Client: The target is an EthD domain-containing protein from Steroidobacteraceae.

Target sequence: MDRRTSLSLLTVGLATAGLSGAATADDTGGIKLMVLYGPPPNPEEFEKYYLGVHMPLVAAIKGARRMEAAKCLPQADGSPPAFYRVFEMWFDSPEHMAAVFDTPEGKKVRADVPNFTSGTTVTRLVCKRD

Starting binder: EEEEEEESEEEEEEYEFQESFLDFLFDKNPDLKRTFKEALKENGEDSYTENQIRFIYNILRDNYEEDFEEFLREYYRSQ

Structure prediction before any mutation:
């Protein structure tokens, strides 16, 4: 089943021989920010603010390669997950991430986090992707 | 059900003309309409890009699991 018809791009005069054995992981390397929210004391109140106020601010961010928000599922034994929600953002580099958070929309998102997390832990991880 | 992630999303995405779909979603959720529009305006913008619309769509899908299929049925009926 052909889901995507690939475009054949014919670029005249671009038949360069890539002789460099130095094609490194930096060209494919990415940065992933993860924000882990611990279990809030009132999940309904958390969800109302997170979805109704925080996510609109996040949705206004334009510079990231990708963003995802997810609610964690119960563990296999039915017990609560160690973290309640995870937010993830992908960037090309640490410099790209810094630039996105230096924008007005990035600053608004960062400044809003205390407004709904006073009773919950917030853990931030910056990961280099393989 | 799990195999549909490659197939159904593409077909639903093409049929869901983005501008009308967001309006329909926001009509069902007036508080979300207000806050999303306010955040956009405060950043000097008038509309979302396709990547931003995808993010919003995924958030709504994640939080409307069973209701999201009913939502889509209502949307297509209202055309």
């Amino acid at each position: 089943m052909d889901r995507r018809t690939s475009l054949s791009l014919l670029t005249v005069g671009l038949a360069t021989a890539g002789l460099s054995g130095a094609a490194t992981a930096d060209d494919t390397g990415g940065i992933k920010l993860m924000v882990l929210y611990g279990p809030p004391p009132n999940p309904e109140e958390f969800e109302k603010y997170y979805l109704g106020v925080h996510m609109p601010l996040v949705a206004a961010i334009k510079g990231a390669r990708r963003m995802e928000a997810a609610k964690c599922l119960p563990q296999a034994d039915g017990s609560p997950p160690a973290f309640y929600r995870v937010f993830e953002m992908w960037f090309d580099s640490p410099e790209h991430m810094a630039a996105v958070f230096d924008t007005p929309e990035g600053k608004k998102v960062r400044a809003d986090v205390p407004n709904f997390t006073s009773g919950t832990t917030v853990t931030r991880l910056v990961c280099k992707r393989d | 059900e799990e195999e549909e992630e490659e197939e159904s999303e593409e077909e639903e995405e093409e049929y869901e003309f983005q501008e009308s779909f967001l309006d329909f979603l926001f009509d069902k959720n007036p508080d979300l309409k207000r806050t999303f529009k306010e955040a956009l305006k405060e950043n000097g913008e008038d509309s979302y890009t396709e990547n931003q619309i995808r993010f919003i769509y995924n958030i709504l899908r994640d939080n409307y699991e069973e209701d999201f299929e009913e939502f889509l049925r209502e949307y297509y009926r209202s055309q």

Consultant: All structures and outcomes here are computed predictions, and none comes from measurement.

Client: The first candidate is Glu45Leu in the binder. How does it fare?

Consultant: It is predicted to bind more weakly. Glu45, in the loop between the binder's second and third helices, lies against the target's Lys62 and forms a salt bridge with it. Leucine has no charge to offer that lysine, which probably explains the loss, though the variant cannot be placed reliably on the target.

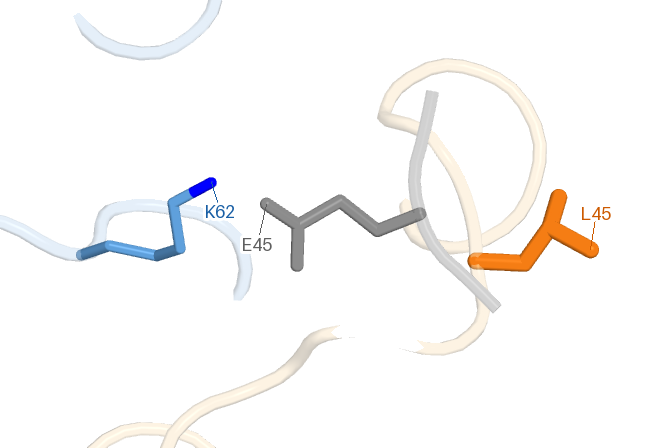
Glu45Leu beside target Lys62, overlaid on the earlier pose, with the old side chain gray, the new one orange and target residues blue. Dashes in these pictures mark polar contacts in a single prediction; a bond that most other predictions lack is treated as absent in the text.

Client: What about Phe55His?

Consultant: Predicted affinity falls sharply. Phe55, on the binder's third helix, nestles among the target's helical Met55, Val58 and Ala59 and its strand residues Met67, Glu68 and Phe87. The histidine version has no dependable pose, but a smaller, polar ring presumably suits this mostly greasy pocket poorly.

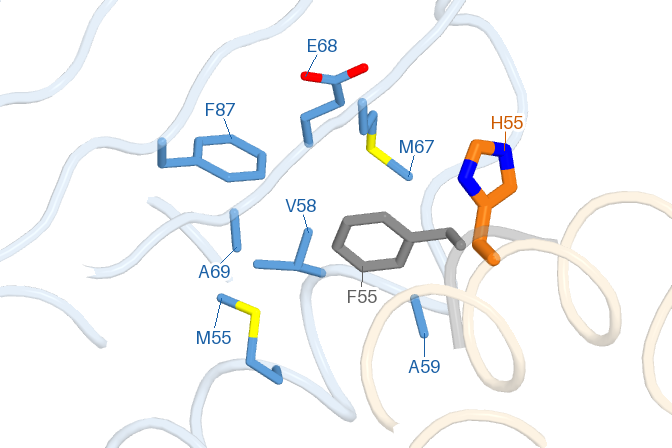
Phe55His overlaid on the earlier pose, among target residues including Met55, Val58, Met67 and Phe87.

Client: And Ile56Trp, next door?

Consultant: It comes out behind in the prediction. Ile56 rests on the target's Ala59, and with tryptophan the binder's placement becomes uncertain. There may be too little room for a double ring so close to the target helix.

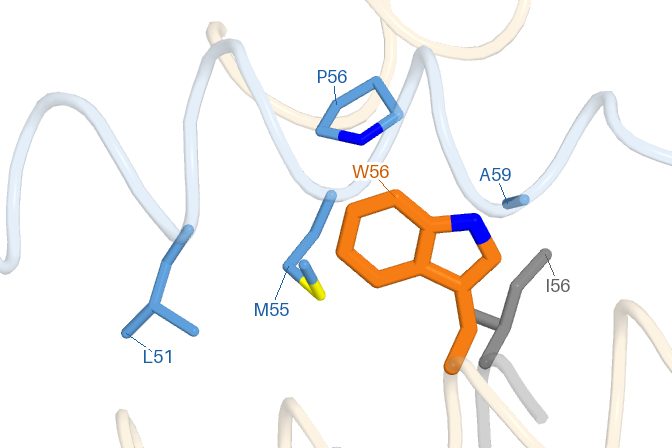
Ile56Trp overlaid on the earlier pose, near target Leu51, Met55, Pro56 and Ala59.

Client: How does Ala39Phe do?

Consultant: It is a much poorer predicted binder. Ala39, on the binder's second helix, sets its methyl group against the target's Pro56 and Leu57. No trustworthy pose emerges with phenylalanine, whose bulk may hold the two helices apart.

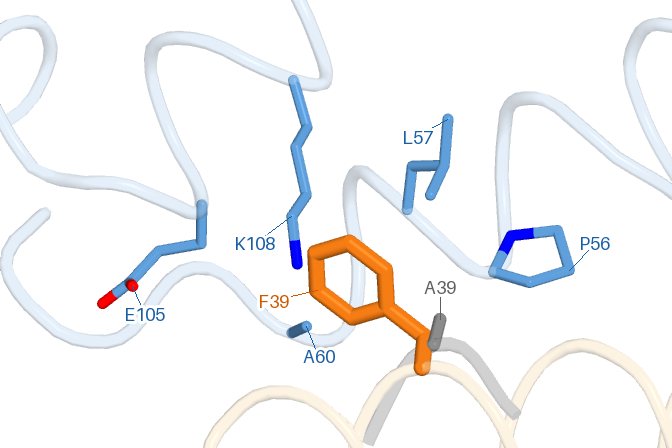
Ala39Phe overlaid on the earlier pose, near target Pro56, Leu57, Ala60, Glu105 and Lys108.

Client: What happens with Ala39Leu+Phe55Leu?

Consultant: The pair is predicted to be very harmful, and again the pose is unresolved. Leucine could crowd the target's Pro56 and Leu57 where alanine fits, or underfill the pocket that phenylalanine occupies. The two effects cannot be separated, and the starting design remains the current lead.

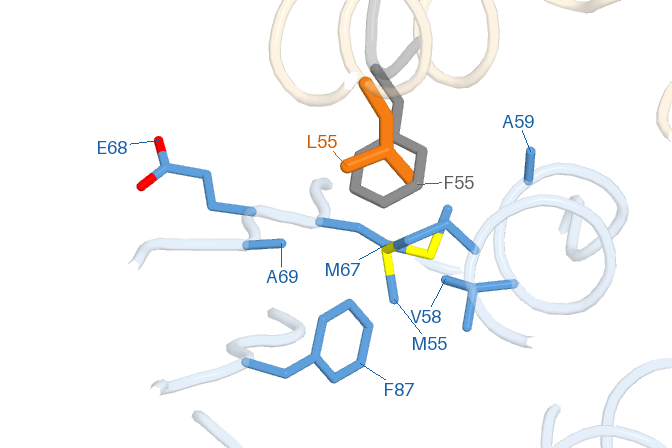
Phe55Leu overlaid on the earlier pose, among target residues including Met55, Val58, Met67 and Phe87.

Client: Next is Thr35Phe+Phe36Gly, on the second helix.

Consultant: Predicted affinity is about level, so the pair is not kept. Thr35 hydrogen-bonds to the backbone of target Gly52 and touches Pro56, while Phe36 covers target Met55, Pro56 and Ala59. Gly36 makes no lasting contact, but Phe35 now lies on Met55 and Pro56, perhaps standing in for the missing ring.

The binder also shifts. Its Ala39 leaves the target, while its Arg34, Thr49 and Asn51 reach the target's Pro56, Lys62 and Ala64 backbone, respectively.

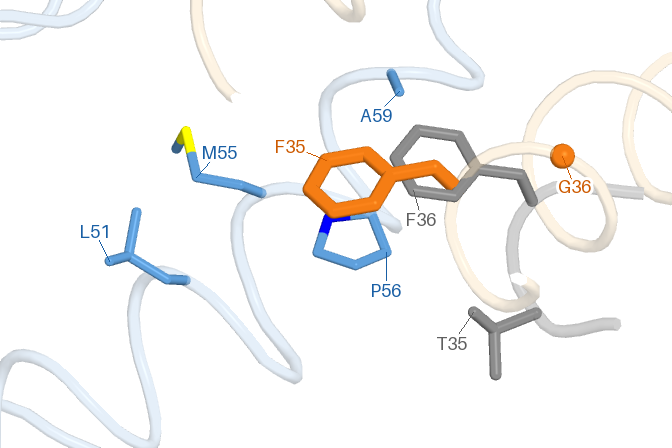
Thr35Phe+Phe36Gly near target Leu51, Met55, Pro56 and Ala59, with the old binder overlaid on the new pose.

Client: What does Glu7Leu+Thr35Asn do?

Consultant: It is predicted to bind much more tightly and becomes the current lead. Position 7, on the first helix, has no stable target contact with either side chain. Asn35 keeps threonine's hydrogen bond to the target's Gly52 backbone and its contact with Pro56. The pose moves, but these contacts do not explain the gain, and neither replacement can take the credit alone.

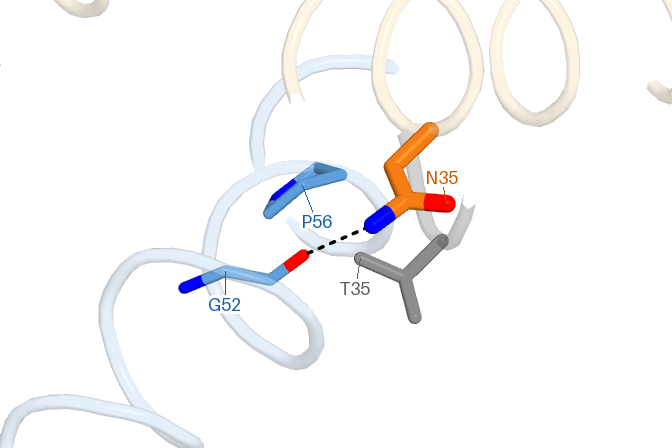
Thr35Asn beside target Gly52 and Pro56.

Client: And Ile59Val on top of that?

Consultant: Predicted affinity rises, so this is now the current lead. Ile59, on the third helix, touches the target's Met55 and Ala69, whereas valine touches only Met55. Being one carbon smaller and still hydrophobic, it may let the helix settle more comfortably as the pose adjusts.

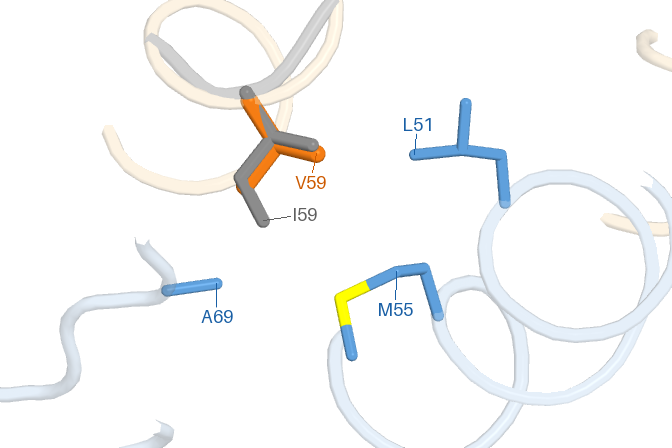
Ile59Val near target Leu51, Met55 and Ala69, with the old binder overlaid on the new pose.

Client: How about Glu45Asp+Phe55Pro?

Consultant: That candidate comes out far behind in the prediction. Asp45 preserves the salt bridge to target Lys62, but Pro55 reaches only Met67 of the target's pocket. In the altered pose, binder Val59 picks up target Ala69, and binder Asn43 loses its hydrogen bond to target Lys108. Proline is the likelier cause, since it vacates much of the pocket and tends to disrupt helices, though it is not tested alone.

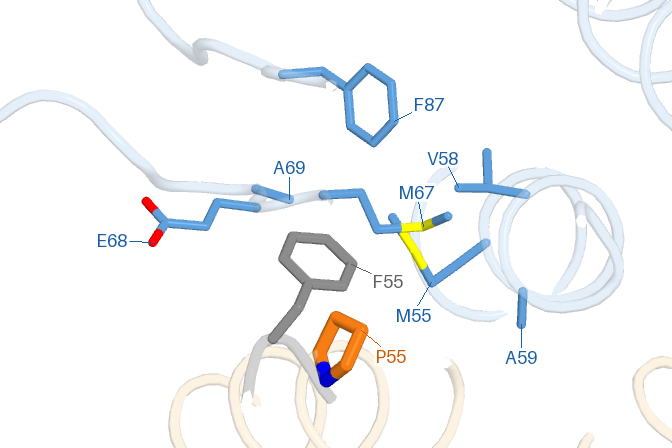
Phe55Pro among target residues including Met55, Val58, Met67 and Phe87.

Client: What is the outcome for Ser20Ala?

Consultant: It is predicted to be harmless, with no gain either. The pose shifts, but neither side chain at this first-helix position holds on to the target. The current lead keeps its serine.

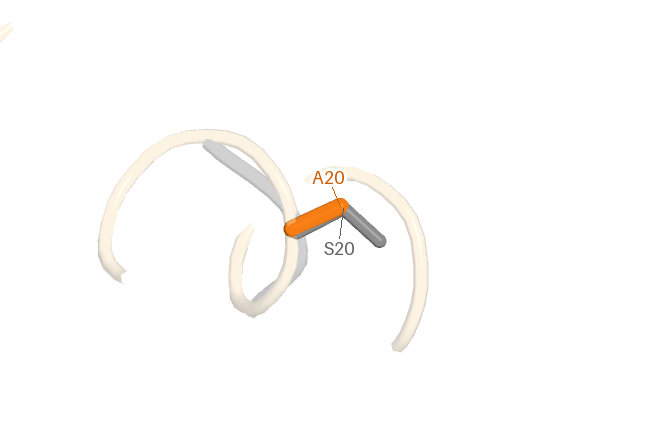
Ser20Ala, with the old binder overlaid on the new pose and no target residue close enough to draw.

Client: And Glu3Ala+Glu19Ser?

Consultant: Predicted affinity hardly changes, and the pair is left out. These first-helix positions make no persistent target contact before or after, so removing their charges seems to matter little, despite some movement of the binder.

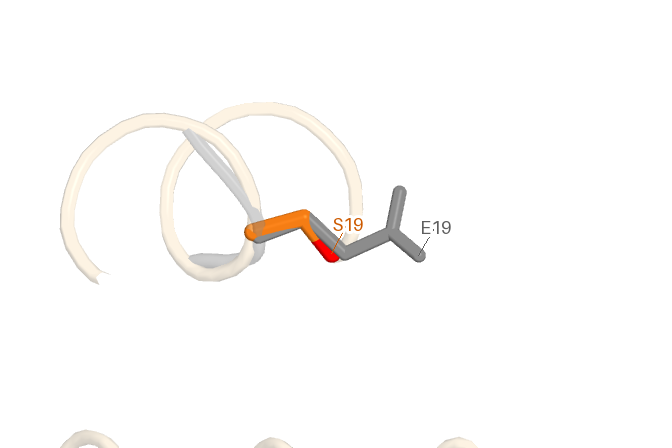
Glu19Ser, with the old binder overlaid on the new pose and no target residue near enough to show.

Client: What about Phe55Pro+Val59Pro?

Consultant: It is predicted to bind far more weakly. Pro55 retains only the target's Met67 and Glu68, and position 59 trades target Met55 for Leu51. The binder moves, and its Asn43 and Asn63 lose their hydrogen bonds to target Lys108 and Arg85. New contacts, including hydrogen bonds to the backbone of target Ala60 and Arg65, do not compensate. Two prolines probably distort the third helix, in addition to removing its ring.

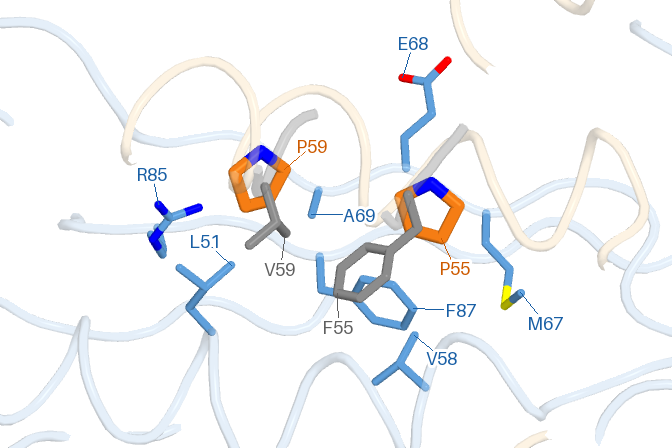
Phe55Pro+Val59Pro near target residues including Leu51, Met67, Glu68 and Phe87, with the old binder overlaid on the new pose.

Client: How does Glu19Tyr compare?

Consultant: It ties with the current lead in the prediction and is not adopted. The pose shifts, but tyrosine, like the glutamate, finds no regular partner on the target.

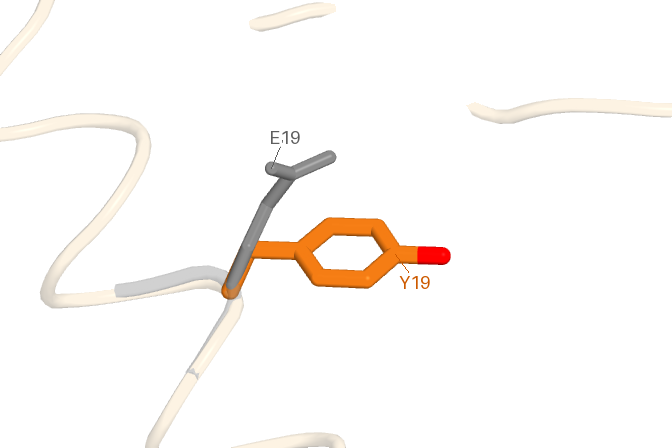
Glu19Tyr, with the old binder overlaid on the new pose and no target residue within drawing range.

Client: And Phe36Leu?

Consultant: Predicted affinity drops steeply. Where phenylalanine spans the target's Met55, Pro56 and Ala59, leucine touches only Pro56. As the binder moves, its Ala39 loses target Pro56 and its Asn43 loses the bond to Lys108, although its Glu42 and Ile56 gain packing on target Lys108 and Met55. This patch seems to need a broad ring, which the earlier Gly36 candidate may have supplied from position 35.

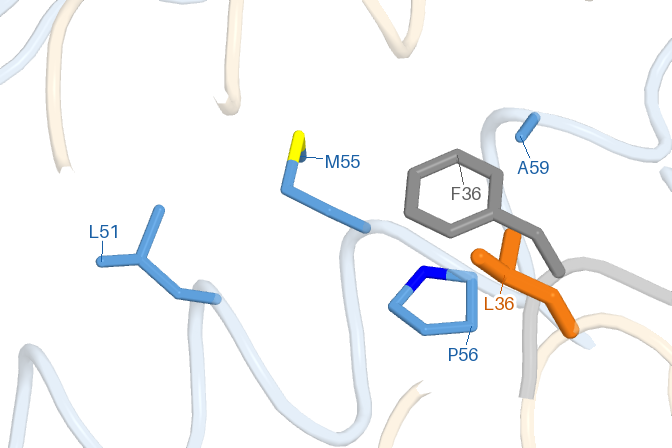
Phe36Leu near target Leu51, Met55, Pro56 and Ala59.

Client: What comes of Gln52Asn?

Consultant: It is predicted to be strongly harmful. Gln52, on the third helix, hydrogen-bonds to the backbone of target Ala59 and Ala60, at the end of a helix. Asparagine bonds to Ala59 and Ile61 instead, the pose changes, and binder Thr49 meets target Lys62. The amide survives on a shorter arm, so reach and geometry probably matter here.

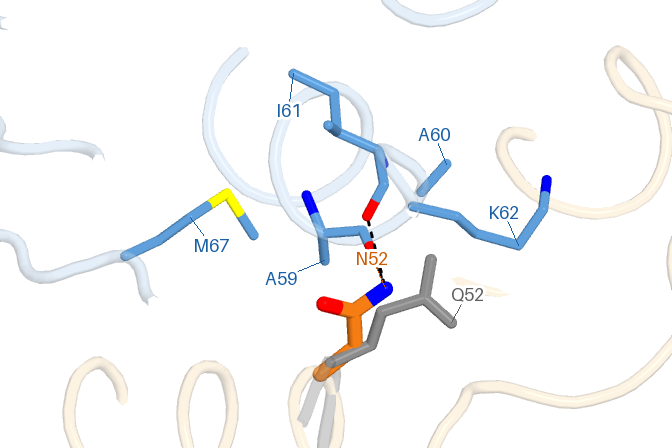
Gln52Asn near target Ala59, Ala60, Ile61, Lys62 and Met67, with the old binder overlaid on the new pose.

Client: What about Glu1Met?

Consultant: The prediction is essentially unchanged, and Glu1 stays. The pose varies, but this end of the binder does not engage the target with either residue.

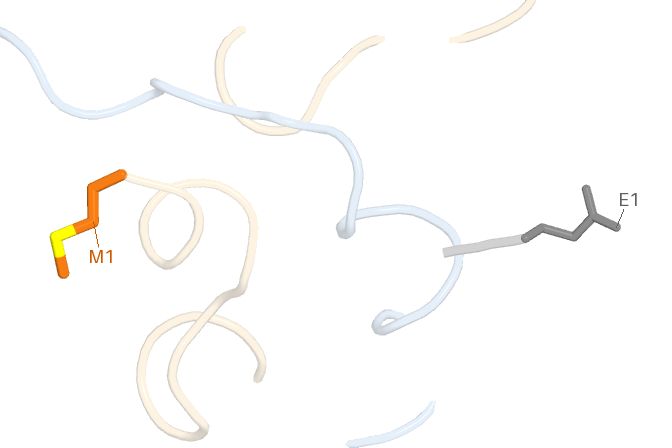
Glu1Met, with the old binder overlaid on the new pose and no target residue close enough to appear.

Client: And Asn43Ala?

Consultant: It is a better predicted binder and takes over as the current lead. Asn43, on the second helix, rests against target Glu105 and hydrogen-bonds to Lys108. Alanine keeps only the Glu105 contact, in a shifted pose. The contacts alone do not account for the gain, but alanine favors helices, and an exposed hydrogen bond may be worth little.

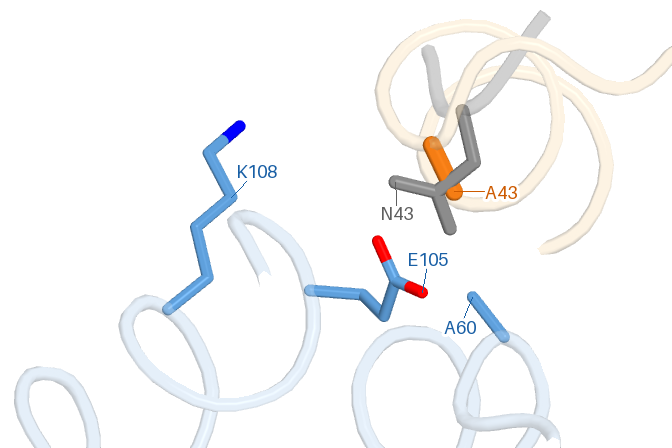
Asn43Ala near target Ala60, Glu105 and Lys108.

Client: How does Asp31Glu fare?

Consultant: Predicted affinity holds roughly steady, so Asp31 remains. Although the binder shifts, this second-helix position keeps its charge and has no consistent target contact either way.

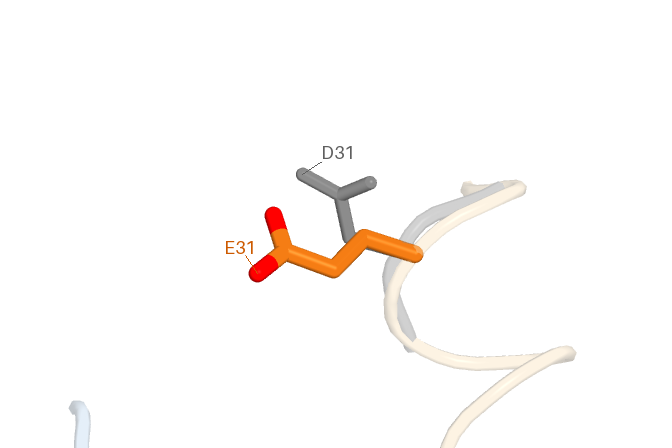
Asp31Glu, with no target residue near enough to draw.

Client: And Glu12Leu+Glu16Met?

Consultant: The pair is predicted to be neutral and is not carried forward. On the first helix, Glu12 has no lasting contact and Glu16 only grazes the target's Arg3. Neither new side chain engages the target in the adjusted pose, so little appears to be lost or gained.

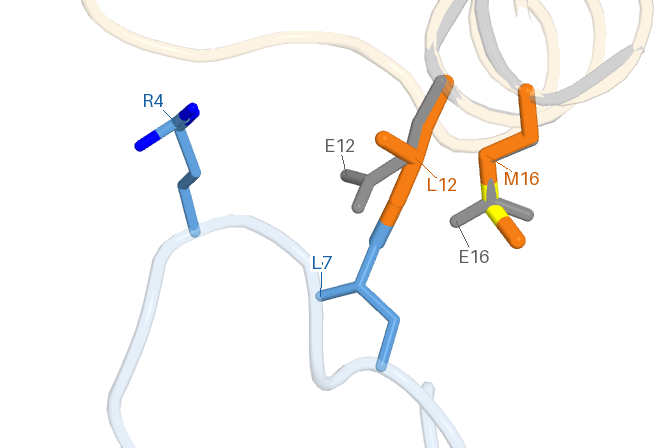
Glu12Leu+Glu16Met near target Arg4 and Leu7, with the old binder overlaid on the new pose.

Client: Which design is best overall?

Consultant: The one carrying Glu7Leu+Thr35Asn+Asn43Ala+Ile59Val. It is predicted to bind much more tightly than the start, with a confidently modelled interface.

Final binder: EEEEEELSEEEEEEYEFQESFLDFLFDKNPDLKRNFKEALKEAGEDSYTENQIRFIYNVLRDNYEEDFEEFLREYYRSQ

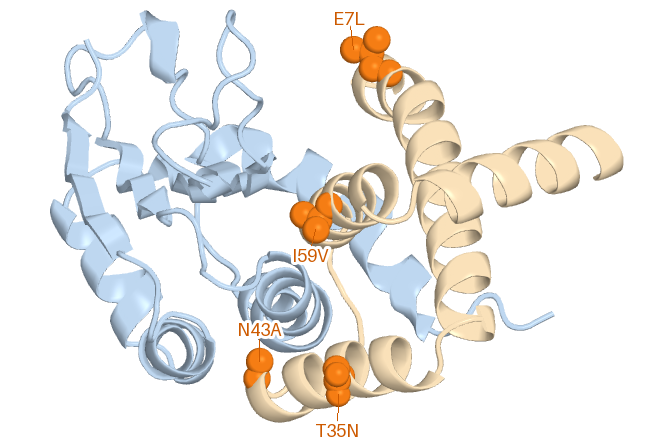
The whole final complex, with the target pale blue, the binder pale orange and side chains that differ from the start as orange spheres.

Client: So what does this target want from a binder?

Consultant: The predictions favor a binder whose second and third helices grip the target helix running through Met55, Pro56 and Ala59. They favor two aromatic rings: binder Phe55 in the pocket between that helix and the strands, and binder Phe36 across the helix surface. Around these they prefer modest side chains, namely Ala39, Ala43, Ile56 and Val59.

Among polar residues, they favor the full reach of binder Gln52 to the target backbone and an acid at position 45 facing target Lys62. Binder Asn35 bonds to the backbone of target Gly52, though its benefit cannot be separated from that of Leu7. Binder Glu42 and Asn63 pair with target Lys108 and Arg85, but are never varied. The first helix tolerates the replacements tried. Its Glu19 forms a salt bridge with target Arg3 in the final model, yet replacing it in an earlier lead makes little predicted difference.

The predictions argue against bulk at binder positions 39 and 56, a shorter amide at 52, a hydrophobic residue in place of the acid at 45, prolines in the third helix, and giving up either ring without another to take its place.